The target is an EF-Tu/IF-2/RF-3 family GTPase from Gammaproteobacteria: PERVIDKPFLLPIEDVFSISGRGTVVTGRVERGIIKVGEEVEIVGIKETQKSTCTGVEMFRKLLDEGRAGENVGVLLRGIKREEIERGQVLAKPGTIKPHTKFESEVYI

The starting binder is a nanobody, numbered sequentially along its chain: QVQLQESGGGLVQPGGSLRLSCAASGSTFILLYMGWYRQVPGKERELVATITSNGREEFADSARGRFTISRGNAKNTVYLQMNNLKPEDTAVYYCWSLESLFSKTDTWGQGTQVTVSS

Structure prediction before any mutation:
């Protein structure tokens, strides 16, 4: 059976803030998969999909090389401003989430 | 509540070396991120180097190969060894720290002047 950690990375974004010397941080609970420091991610939902690079992962007061399903983590993102991300978006493995498919399913009964 | 105190700045000739030191106070935790930024008057403050409590380092391209960074976790100290200094390195150097990503607010020192001139 496929374990949650073996599925593509997904992290629903619960909080977003900026740190003047480092950049933008998102926080949330990893729903599935693994995010590793150095990996590219997509920010998906609400707005046009954006790409960024994970440059840091932290669980409460502990630096990690990766964030795994079930963990509450902070993820540091390179090259993206706080204003470009909203609570309610997700971080995802690139190419695994398509933002527009929701509206296509509402209509057909 | 975290306070940062820099030292070690000064005047040096091109090709010379300086060692900057910074000590943090006001925290009972190891600061997960510490580092150095610099600012030339009229320009934006820029990264020089950072180091995490578990030793992960980041350098600006202008510093890579010439500067090294180290830290003492027990006392929350960070050091910048600057070698082969050039006039372009002249700036105010600021110690920087972040206790953790979850603290949301970083801390800056007051700065120490480094001047490289003949």
């Amino acid at each position: 059976p496929e374990r949650v950690i073996d599925k593509p990375f997904l992290l629903p974004i619960e909080d977003v803030f900026s740190i003047s010397g480092r950049g933008t941080v998102v926080t949330g609970r990893v729903e599935r998969g693994i995010i590793k420091v150095g990996e590219e991610v997509e920010i998906v939902g609400i707005k046009e999909t954006q790409k960024s690079t994970c440059t840091g992962v932290e669980m409460f007061r502990k630096l990690l090389d990766e964030g795994r399903a079930g963990e509450n983590v902070g993820v540091l993102l390179r090259g993206i401003k706080r204003e470009e991300i909203e609570r309610g978006q997700v971080l995802a493995k690139p190419g695994t989430i398509k933002p527009h498919t929701k509206f296509e399913s509402e209509v057909y009964i | 509540q975290v306070q940062l105190q820099e030292s070690g700045g000064g005047l040096v000739q091109p090709g010379g070396s300086l060692r900057l030191s910074c000590a943090a106070s006001g925290s009972t935790f190891i600061l997960l991120y510490m580092g150095w930024y610099r600012q030339v008057p009229g320009k934006e403050r820029e990264l020089v180097a950072t180091i995490t409590s578990n030793g992960r380092e980041e350098f600006a391209d202008s510093a890579r190969g010439r500067f090294t960074i180290s830290r003492g976790n027990a006392k929350n100290t960070v050091y910048l060894q600057m070698n082969n200094l050039k006039p372009e390195d002249t700036a105010v150097y600021y110690c920087w720290s972040l206790e953790s990503l979850f603290s949301k607010t970083d801390t800056w020192g007051q700065g120490t002047q480094v001047t490289v001139s003949s």

Every structure here is predicted, and every verdict on binding is computed from those structures rather than measured.

## Step 1: E99D

The binder's E99, in CDR3, forms a salt bridge with the target's R61. Is predicted binding better after E99D, or not? It's far worse, and the starting design remains the parent, the best design so far and the base for the next mutation.

The variant cannot be placed on the target with confidence. Aspartate keeps the charge but is one carbon shorter, which suggests that reach matters here.

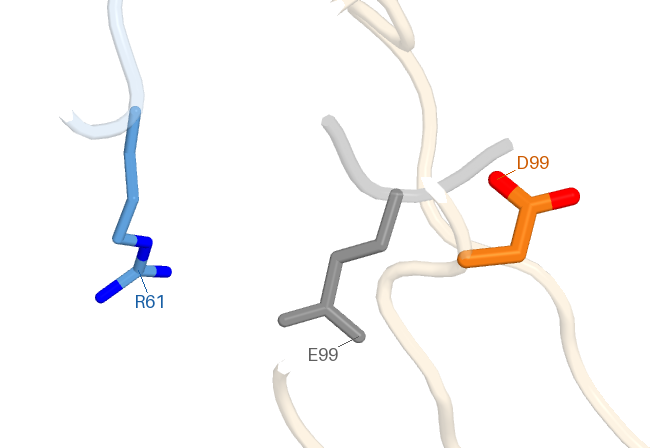
E99D beside the target's R61, with the old side chain in gray, the new one in orange and the target residue in blue. The close-ups each come from a single predicted structure, whose polar contacts are dashed; only those that persist from model to model count as bonds in the text.

## Step 2: F29Y

In CDR1, F29 rests against the same target residue, R61. What's F29Y likely to do to binding? Likely nothing: the prediction is about the same, and the parent stays.

Y29 also leans on R61. The ring presumably supplies the contact, with little added by the hydroxyl.

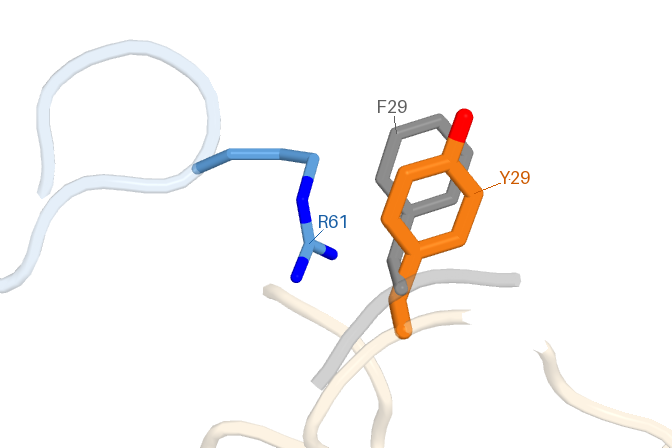
F29Y next to the target's R61.

## Step 3: I30L

Next door, I30 hydrogen bonds to the target's R61 through its own backbone. What verdict would you give I30L? Neutral; predicted binding is flat, and the mutation is not kept.

L30 makes no consistent contact with the target, so that backbone bond appears to be dispensable.

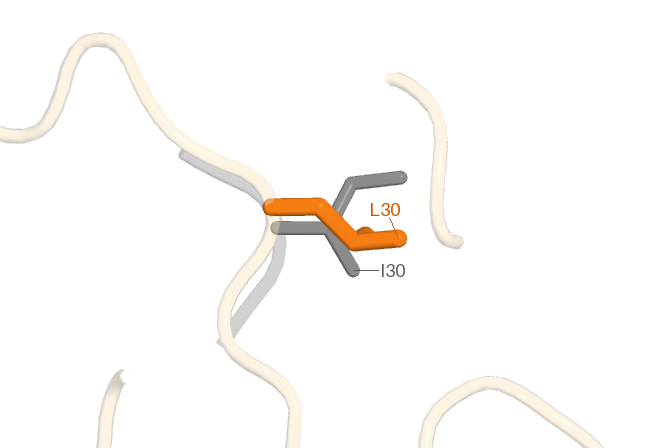
I30L, with no target residue near enough to draw.

## Step 4: S100T

Back in CDR3, S100 hydrogen bonds to the target's E58. Does S100T improve predicted binding, or not? It makes it far worse, so serine stays.

No reliable binding arrangement emerges. Threonine still offers a hydroxyl, but its extra methyl may crowd the site or change the shape of the loop.

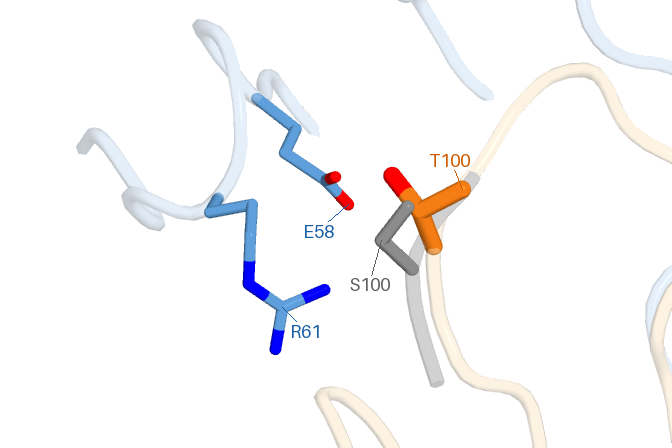
S100T laid onto the parent's pose, with the target's E58 and R61.

## Step 5: S100A

S100A removes the hydroxyl with which that serine reaches the target's E58. What's it likely to do to binding? Likely diminish it, and by a lot. The parent is unchanged.

Again the prediction finds no convincing placement. With both threonine and alanine faring badly, this position may need a side chain that is small and polar at once, whether for the interface or for the loop itself.

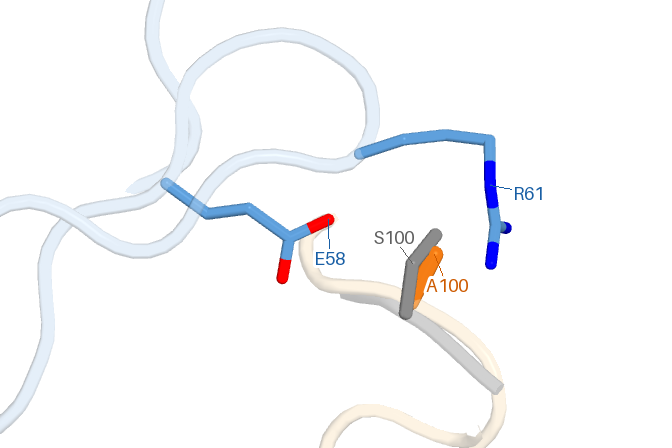
S100A superimposed on the parent's pose, near the target's E58 and R61.

## Step 6: T52E

T52, in CDR2, lies against the target's L63. How would you judge T52E for binding? Neutral; the prediction holds level, and threonine is retained.

E52 keeps the L63 contact and adds a salt bridge to the target's R22. Charged groups give up some water to pair, and that cost may cancel the benefit.

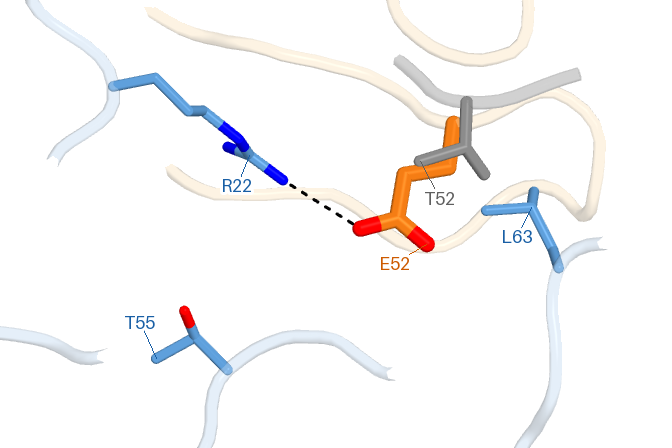
T52E among the target's R22, T55 and L63.

## Step 7: K104S

K104, in CDR3, forms a salt bridge with the target's D15 and touches its F17. Is predicted binding better after K104S? No better; it's essentially unchanged, and lysine stays.

S104 has no lasting contact with the target. The binder's N54 also loses touch with the target's L63, and its L101 with the target's G74. Apparently the salt bridge contributes little overall.

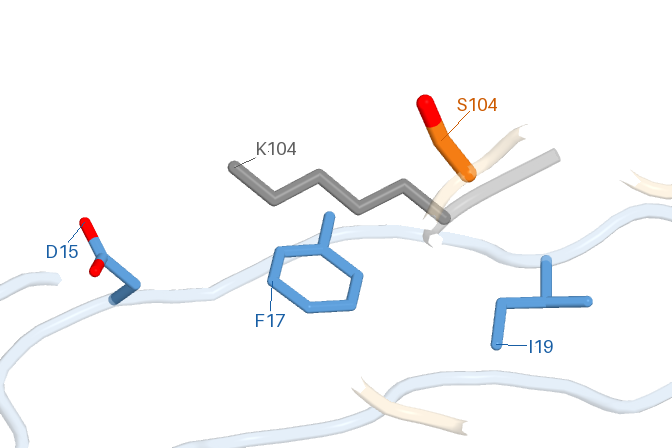
K104S with the target's D15, F17 and I19.

## Step 8: L101F

L101, in CDR3, sits against the target's V25, E58 and G74, and its backbone hydrogen bonds to that E58. What's L101F likely to do to binding? Likely enhance it, and this variant becomes the parent.

F101 keeps those contacts and extends to the target's G56, V57, L63 and L76. The larger ring probably covers this mostly hydrophobic patch more fully. Elsewhere, the binder's L32 shifts from the target's R61 to K62, and its N54 comes away from the target's L63.

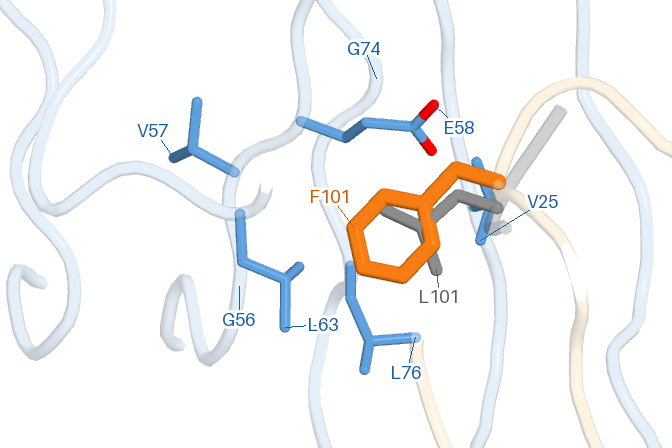
L101F amid the target's V25, G56, V57, E58, L63, G74 and L76.

## Step 9: Y33L

In the new parent, Y33 of CDR1 touches the target's R22 and L63. What verdict would you give Y33L? Favourable; predicted binding goes up, and the parent is now Y33L/L101F.

L33 only grazes R22, but the binder's framework gains contacts. Y37 meets the target's S20 and hydrogen bonds to its backbone, while L47 reaches the target's G21. In exchange, the binder's W96 leaves R22, F101 leaves the target's G56, and S100 loses its hydrogen bond to the target's E58. A smaller residue at 33 may let the nanobody settle differently against the target's S20 loop.

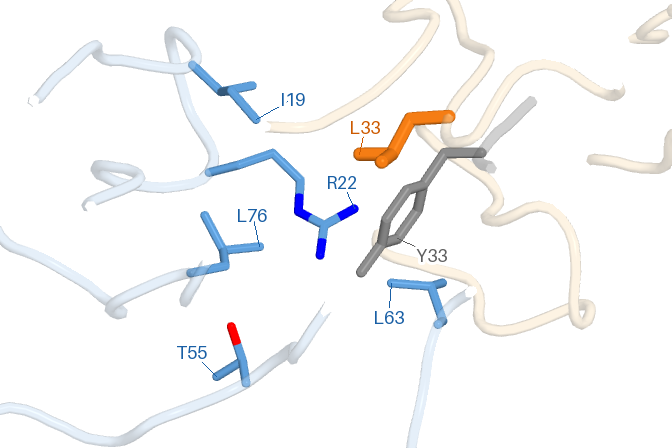
Y33L with the target's I19, R22, T55, L63 and L76.

## Step 10: K104P

The binder's K104 still contacts the target's D15 and pairs with its charge. Is predicted binding better after K104P, or not? It's worse, and the mutation is dropped.

P104 touches the target's F17, and the binder's S100 regains its bond to the target's E58. Since serine gives up the salt bridge harmlessly in the earlier parent, the likelier problem is proline's constraint on the CDR3 backbone.

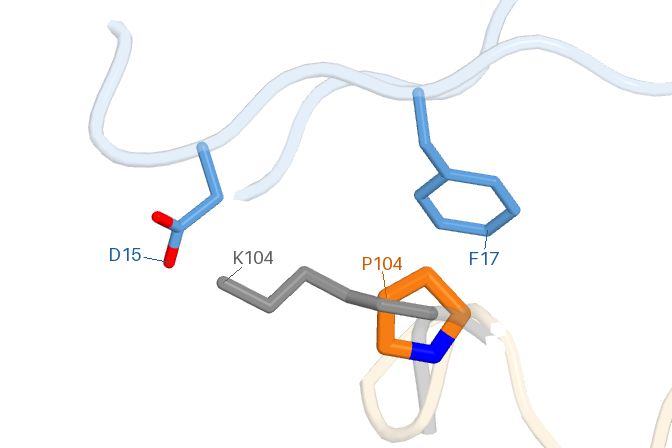
K104P beside the target's D15 and F17.

## Step 11: F102S

F102, in CDR3, nestles against the target's T27, E58, V73 and G74. What would you expect F102S to do to binding? It likely weakens it greatly, so the parent stands.

S102 makes a backbone hydrogen bond to the target's E58, and the neighbouring F101 picks up the target's I19. Neither seems to replace the broad surface that the ring lays on these strands.

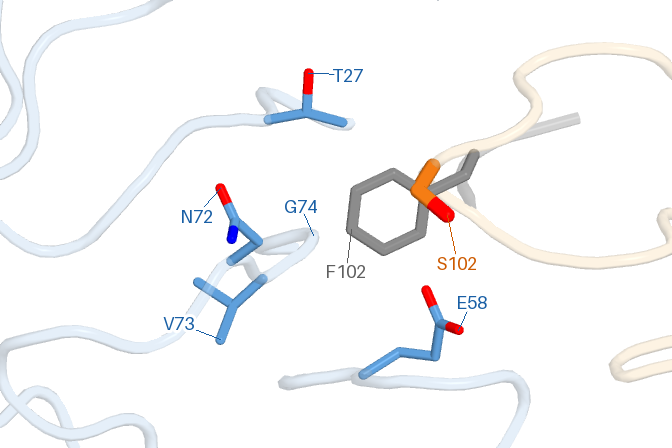
F102S with the target's T27, E58, N72, V73 and G74.

## Step 12: F101L

The binder's F101 now touches the target's V25, E58, L63, G74 and L76, with its backbone bond to E58 intact. What's your verdict on F101L, which restores the original leucine? Unfavourable; predicted binding goes down, and phenylalanine stays.

L101 keeps the backbone bond and gains the target's V75, but no longer reaches L63 or L76. The ring's wider coverage seems to help whether position 33 holds tyrosine or leucine.

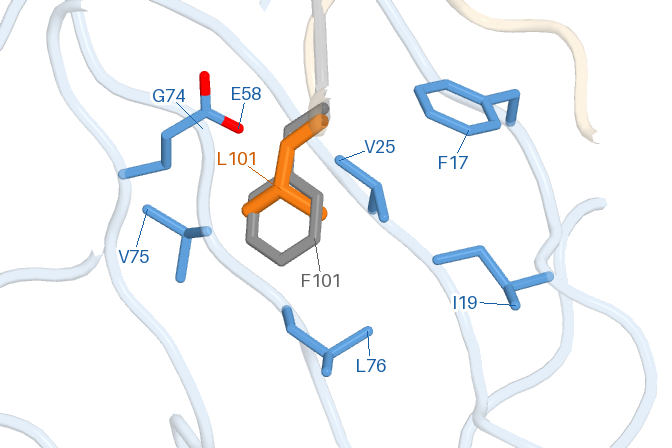
F101L among the target's F17, I19, V25, E58, G74, V75 and L76.

## Step 13: S100F

In this parent, S100 only brushes the target's F17, E58 and R61. Is binding predicted to be better after S100F? No, it's far worse, and serine is kept.

The variant has no dependable position on the target. A bulky ring probably cannot fit here without disturbing CDR3, including the adjacent F101 and F102.

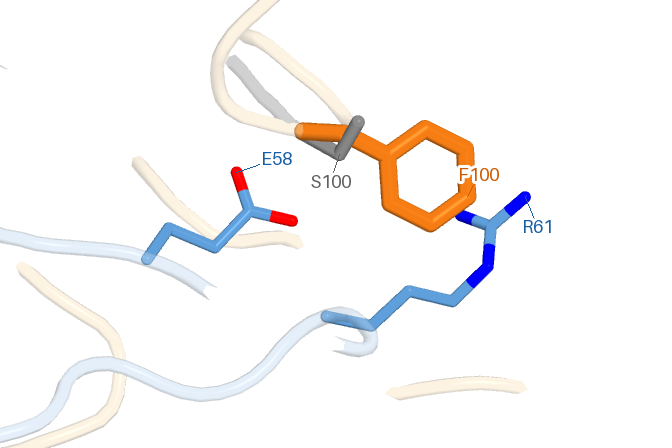
S100F laid onto the parent's pose, alongside the target's E58 and R61.

## Step 14: L98F

L98, in CDR3, lies against the target's F17 and I19. What's L98F likely to do to binding? Likely diminish it, so leucine remains.

F98 touches the same residues, but its neighbours shift. S100 regains its bond to the target's E58, F101 trades the target's L63 for I19, F102 loses the target's G74, and K104 sits less closely against the target's D15. The extra bulk may nudge the loop out of a better fit.

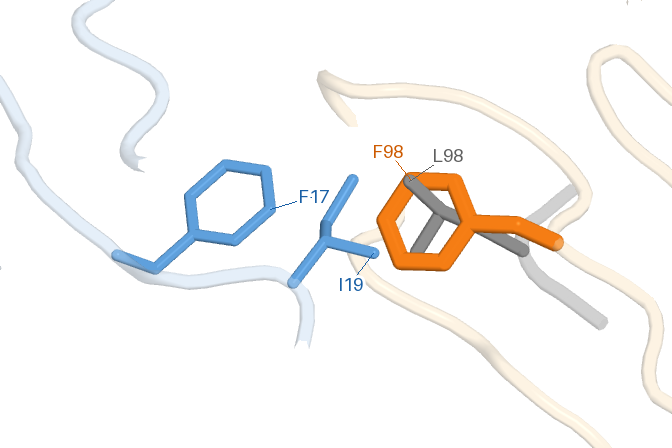
L98F next to the target's F17 and I19.

## Step 15: T50S

T50, in CDR2, both hydrogen bonds to the target's R22 and rests against it. How would you rate T50S for binding? Unfavourable; predicted binding drops, and the parent keeps threonine.

S50 preserves the hydrogen bond but not the snug contact, and the binder's L47 loses the target's G21. Threonine's methyl probably helps fill this part of the interface.

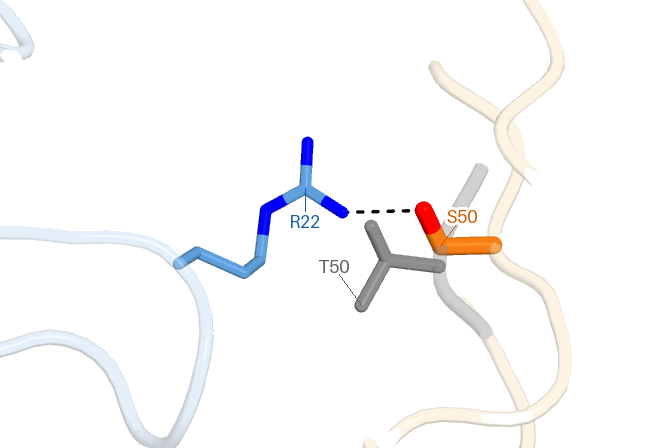
T50S beside the target's R22.

## Step 16: F102Y

F102Y adds a hydroxyl to the binder ring that lies on the target's T27, E58, V73 and G74. Is predicted binding better for it, or not? It's far worse, and phenylalanine is retained.

Y102 touches the target's T27, N72 and V73 and hydrogen bonds to the backbones of the last two, but loses E58 and G74. Accommodating the hydroxyl seems to displace the ring, at a cost the new bonds do not repay.

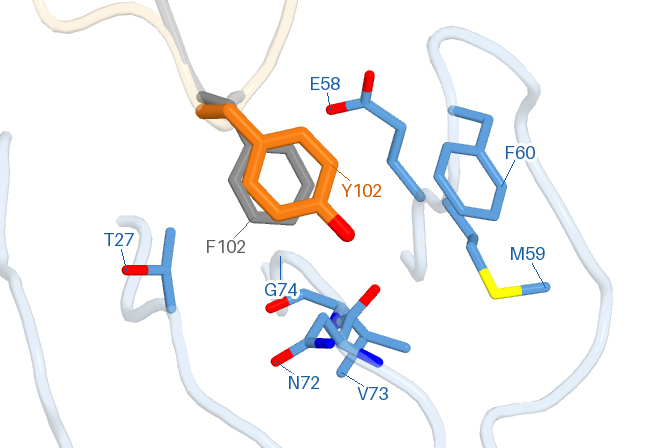
F102Y with the target's T27, E58, M59, F60, N72, V73 and G74.

## Step 17: L32S

L32, in CDR1, presses against the target's E58 and L63. What's L32S likely to do to binding? Likely enhance it, making L32S/Y33L/L101F the parent.

S32 hydrogen bonds to the target's E58, whose carboxylate plausibly prefers a hydroxyl to a greasy neighbour. CDR2 gains contacts too: N54 bonds to the backbone of the target's L63, R56 touches the target's V37, and the binder's own E58 forms a salt bridge with the target's R78. These may outweigh the close contacts lost between L98 and the target's I19, and between K104 and the target's D15.

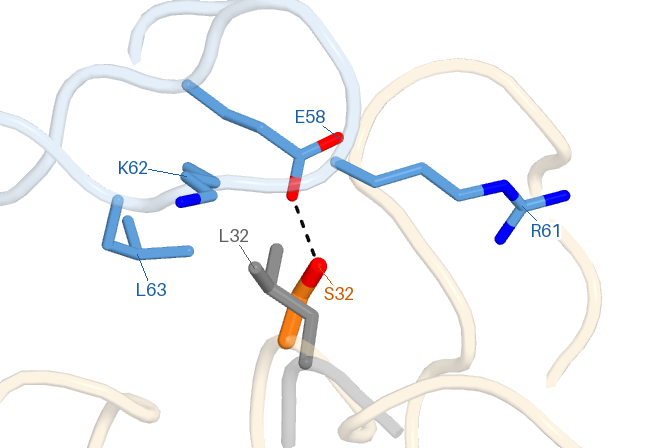
L32S near the target's E58, R61, K62 and L63.

## Step 18: S53I

S53, in CDR2, makes only glancing contact with the target's L63. What verdict would you give S53I? Strongly unfavourable; predicted binding falls a long way, and serine stays.

I53 does settle against L63, but the binder's N54 lies less closely on it, while F101 and F102 lose the target's G56 and G74 respectively. The branched side chain may act as a wedge, making its own contact at the expense of others.

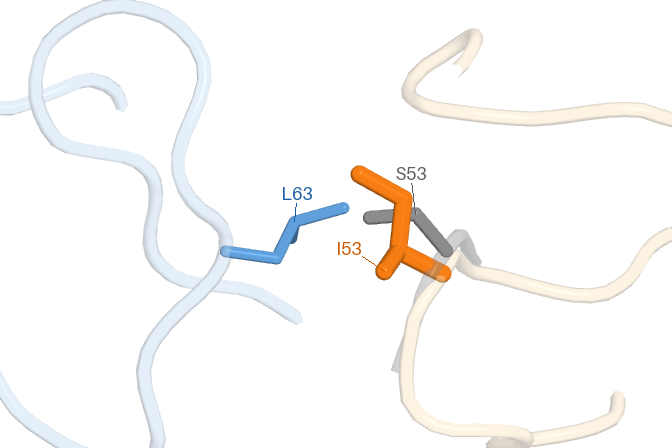
S53I beside the target's L63.

## Step 19: F102Q

The binder's F102 still covers the target's T27, E58, V73 and G74. Is predicted binding better after F102Q? No, it's far worse, and the parent is unchanged.

Q102 merely skims those residues and the target's F17. The binder's E99 gains contact with the target's R61, while N54 loses its bond to the target's L63. A flexible, polar side chain appears to be a poor substitute for a flat, nonpolar ring.

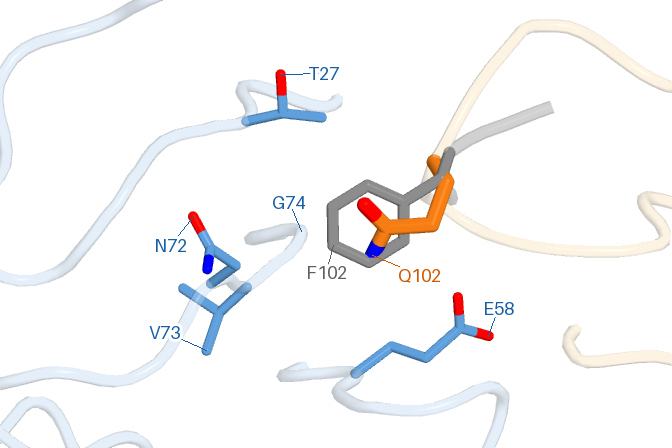
F102Q with the target's T27, E58, N72, V73 and G74.

## What this target wants

The best design overall is L32S/Y33L/L101F, with a confidently modelled interface and far better predicted binding than the start: QVQLQESGGGLVQPGGSLRLSCAASGSTFILSLMGWYRQVPGKERELVATITSNGREEFADSARGRFTISRGNAKNTVYLQMNNLKPEDTAVYYCWSLESFFSKTDTWGQGTQVTVSS

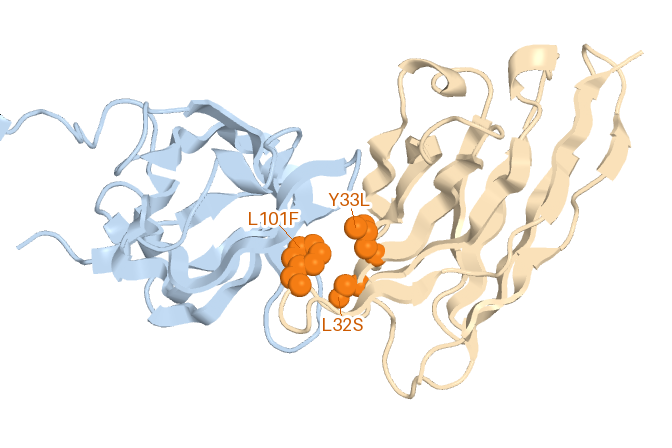
The whole final complex, with the target in pale blue, the binder in pale orange and the side chains that differ from the start as orange spheres.

The predictions favour a pair of phenylalanines in CDR3, lying on the target's strands. F101 spans the target's V25, G56, E58, L63, G74 and L76, and outperforms leucine. F102 covers the target's T27, E58, V73 and G74, where serine, glutamine and even tyrosine fare far worse. Just before this pair, the preferred residues are leucine at 98 against the target's F17, glutamate at 99 to reach its R61, and serine at 100, even when that serine makes little direct contact.

In the other loops, the predictions favour modest side chains. Serine at 32 offers a hydrogen bond to the target's E58, leucine at 33 appears to let the framework approach the target's S20 and G21, and threonine at 50 gives the target's R22 both a hydroxyl and a surface to rest on. Positions 29, 30, 52 and 104 each tolerate a substitution without gaining from it.

The changes to avoid, by these predictions, are added bulk at 53 or 98, shortening at 50 or 99, replacing serine at 100, polar groups at 102 and proline at 104. An extra hydrogen bond or salt bridge is not enough by itself, and the favoured designs are those that keep both rings seated on the target.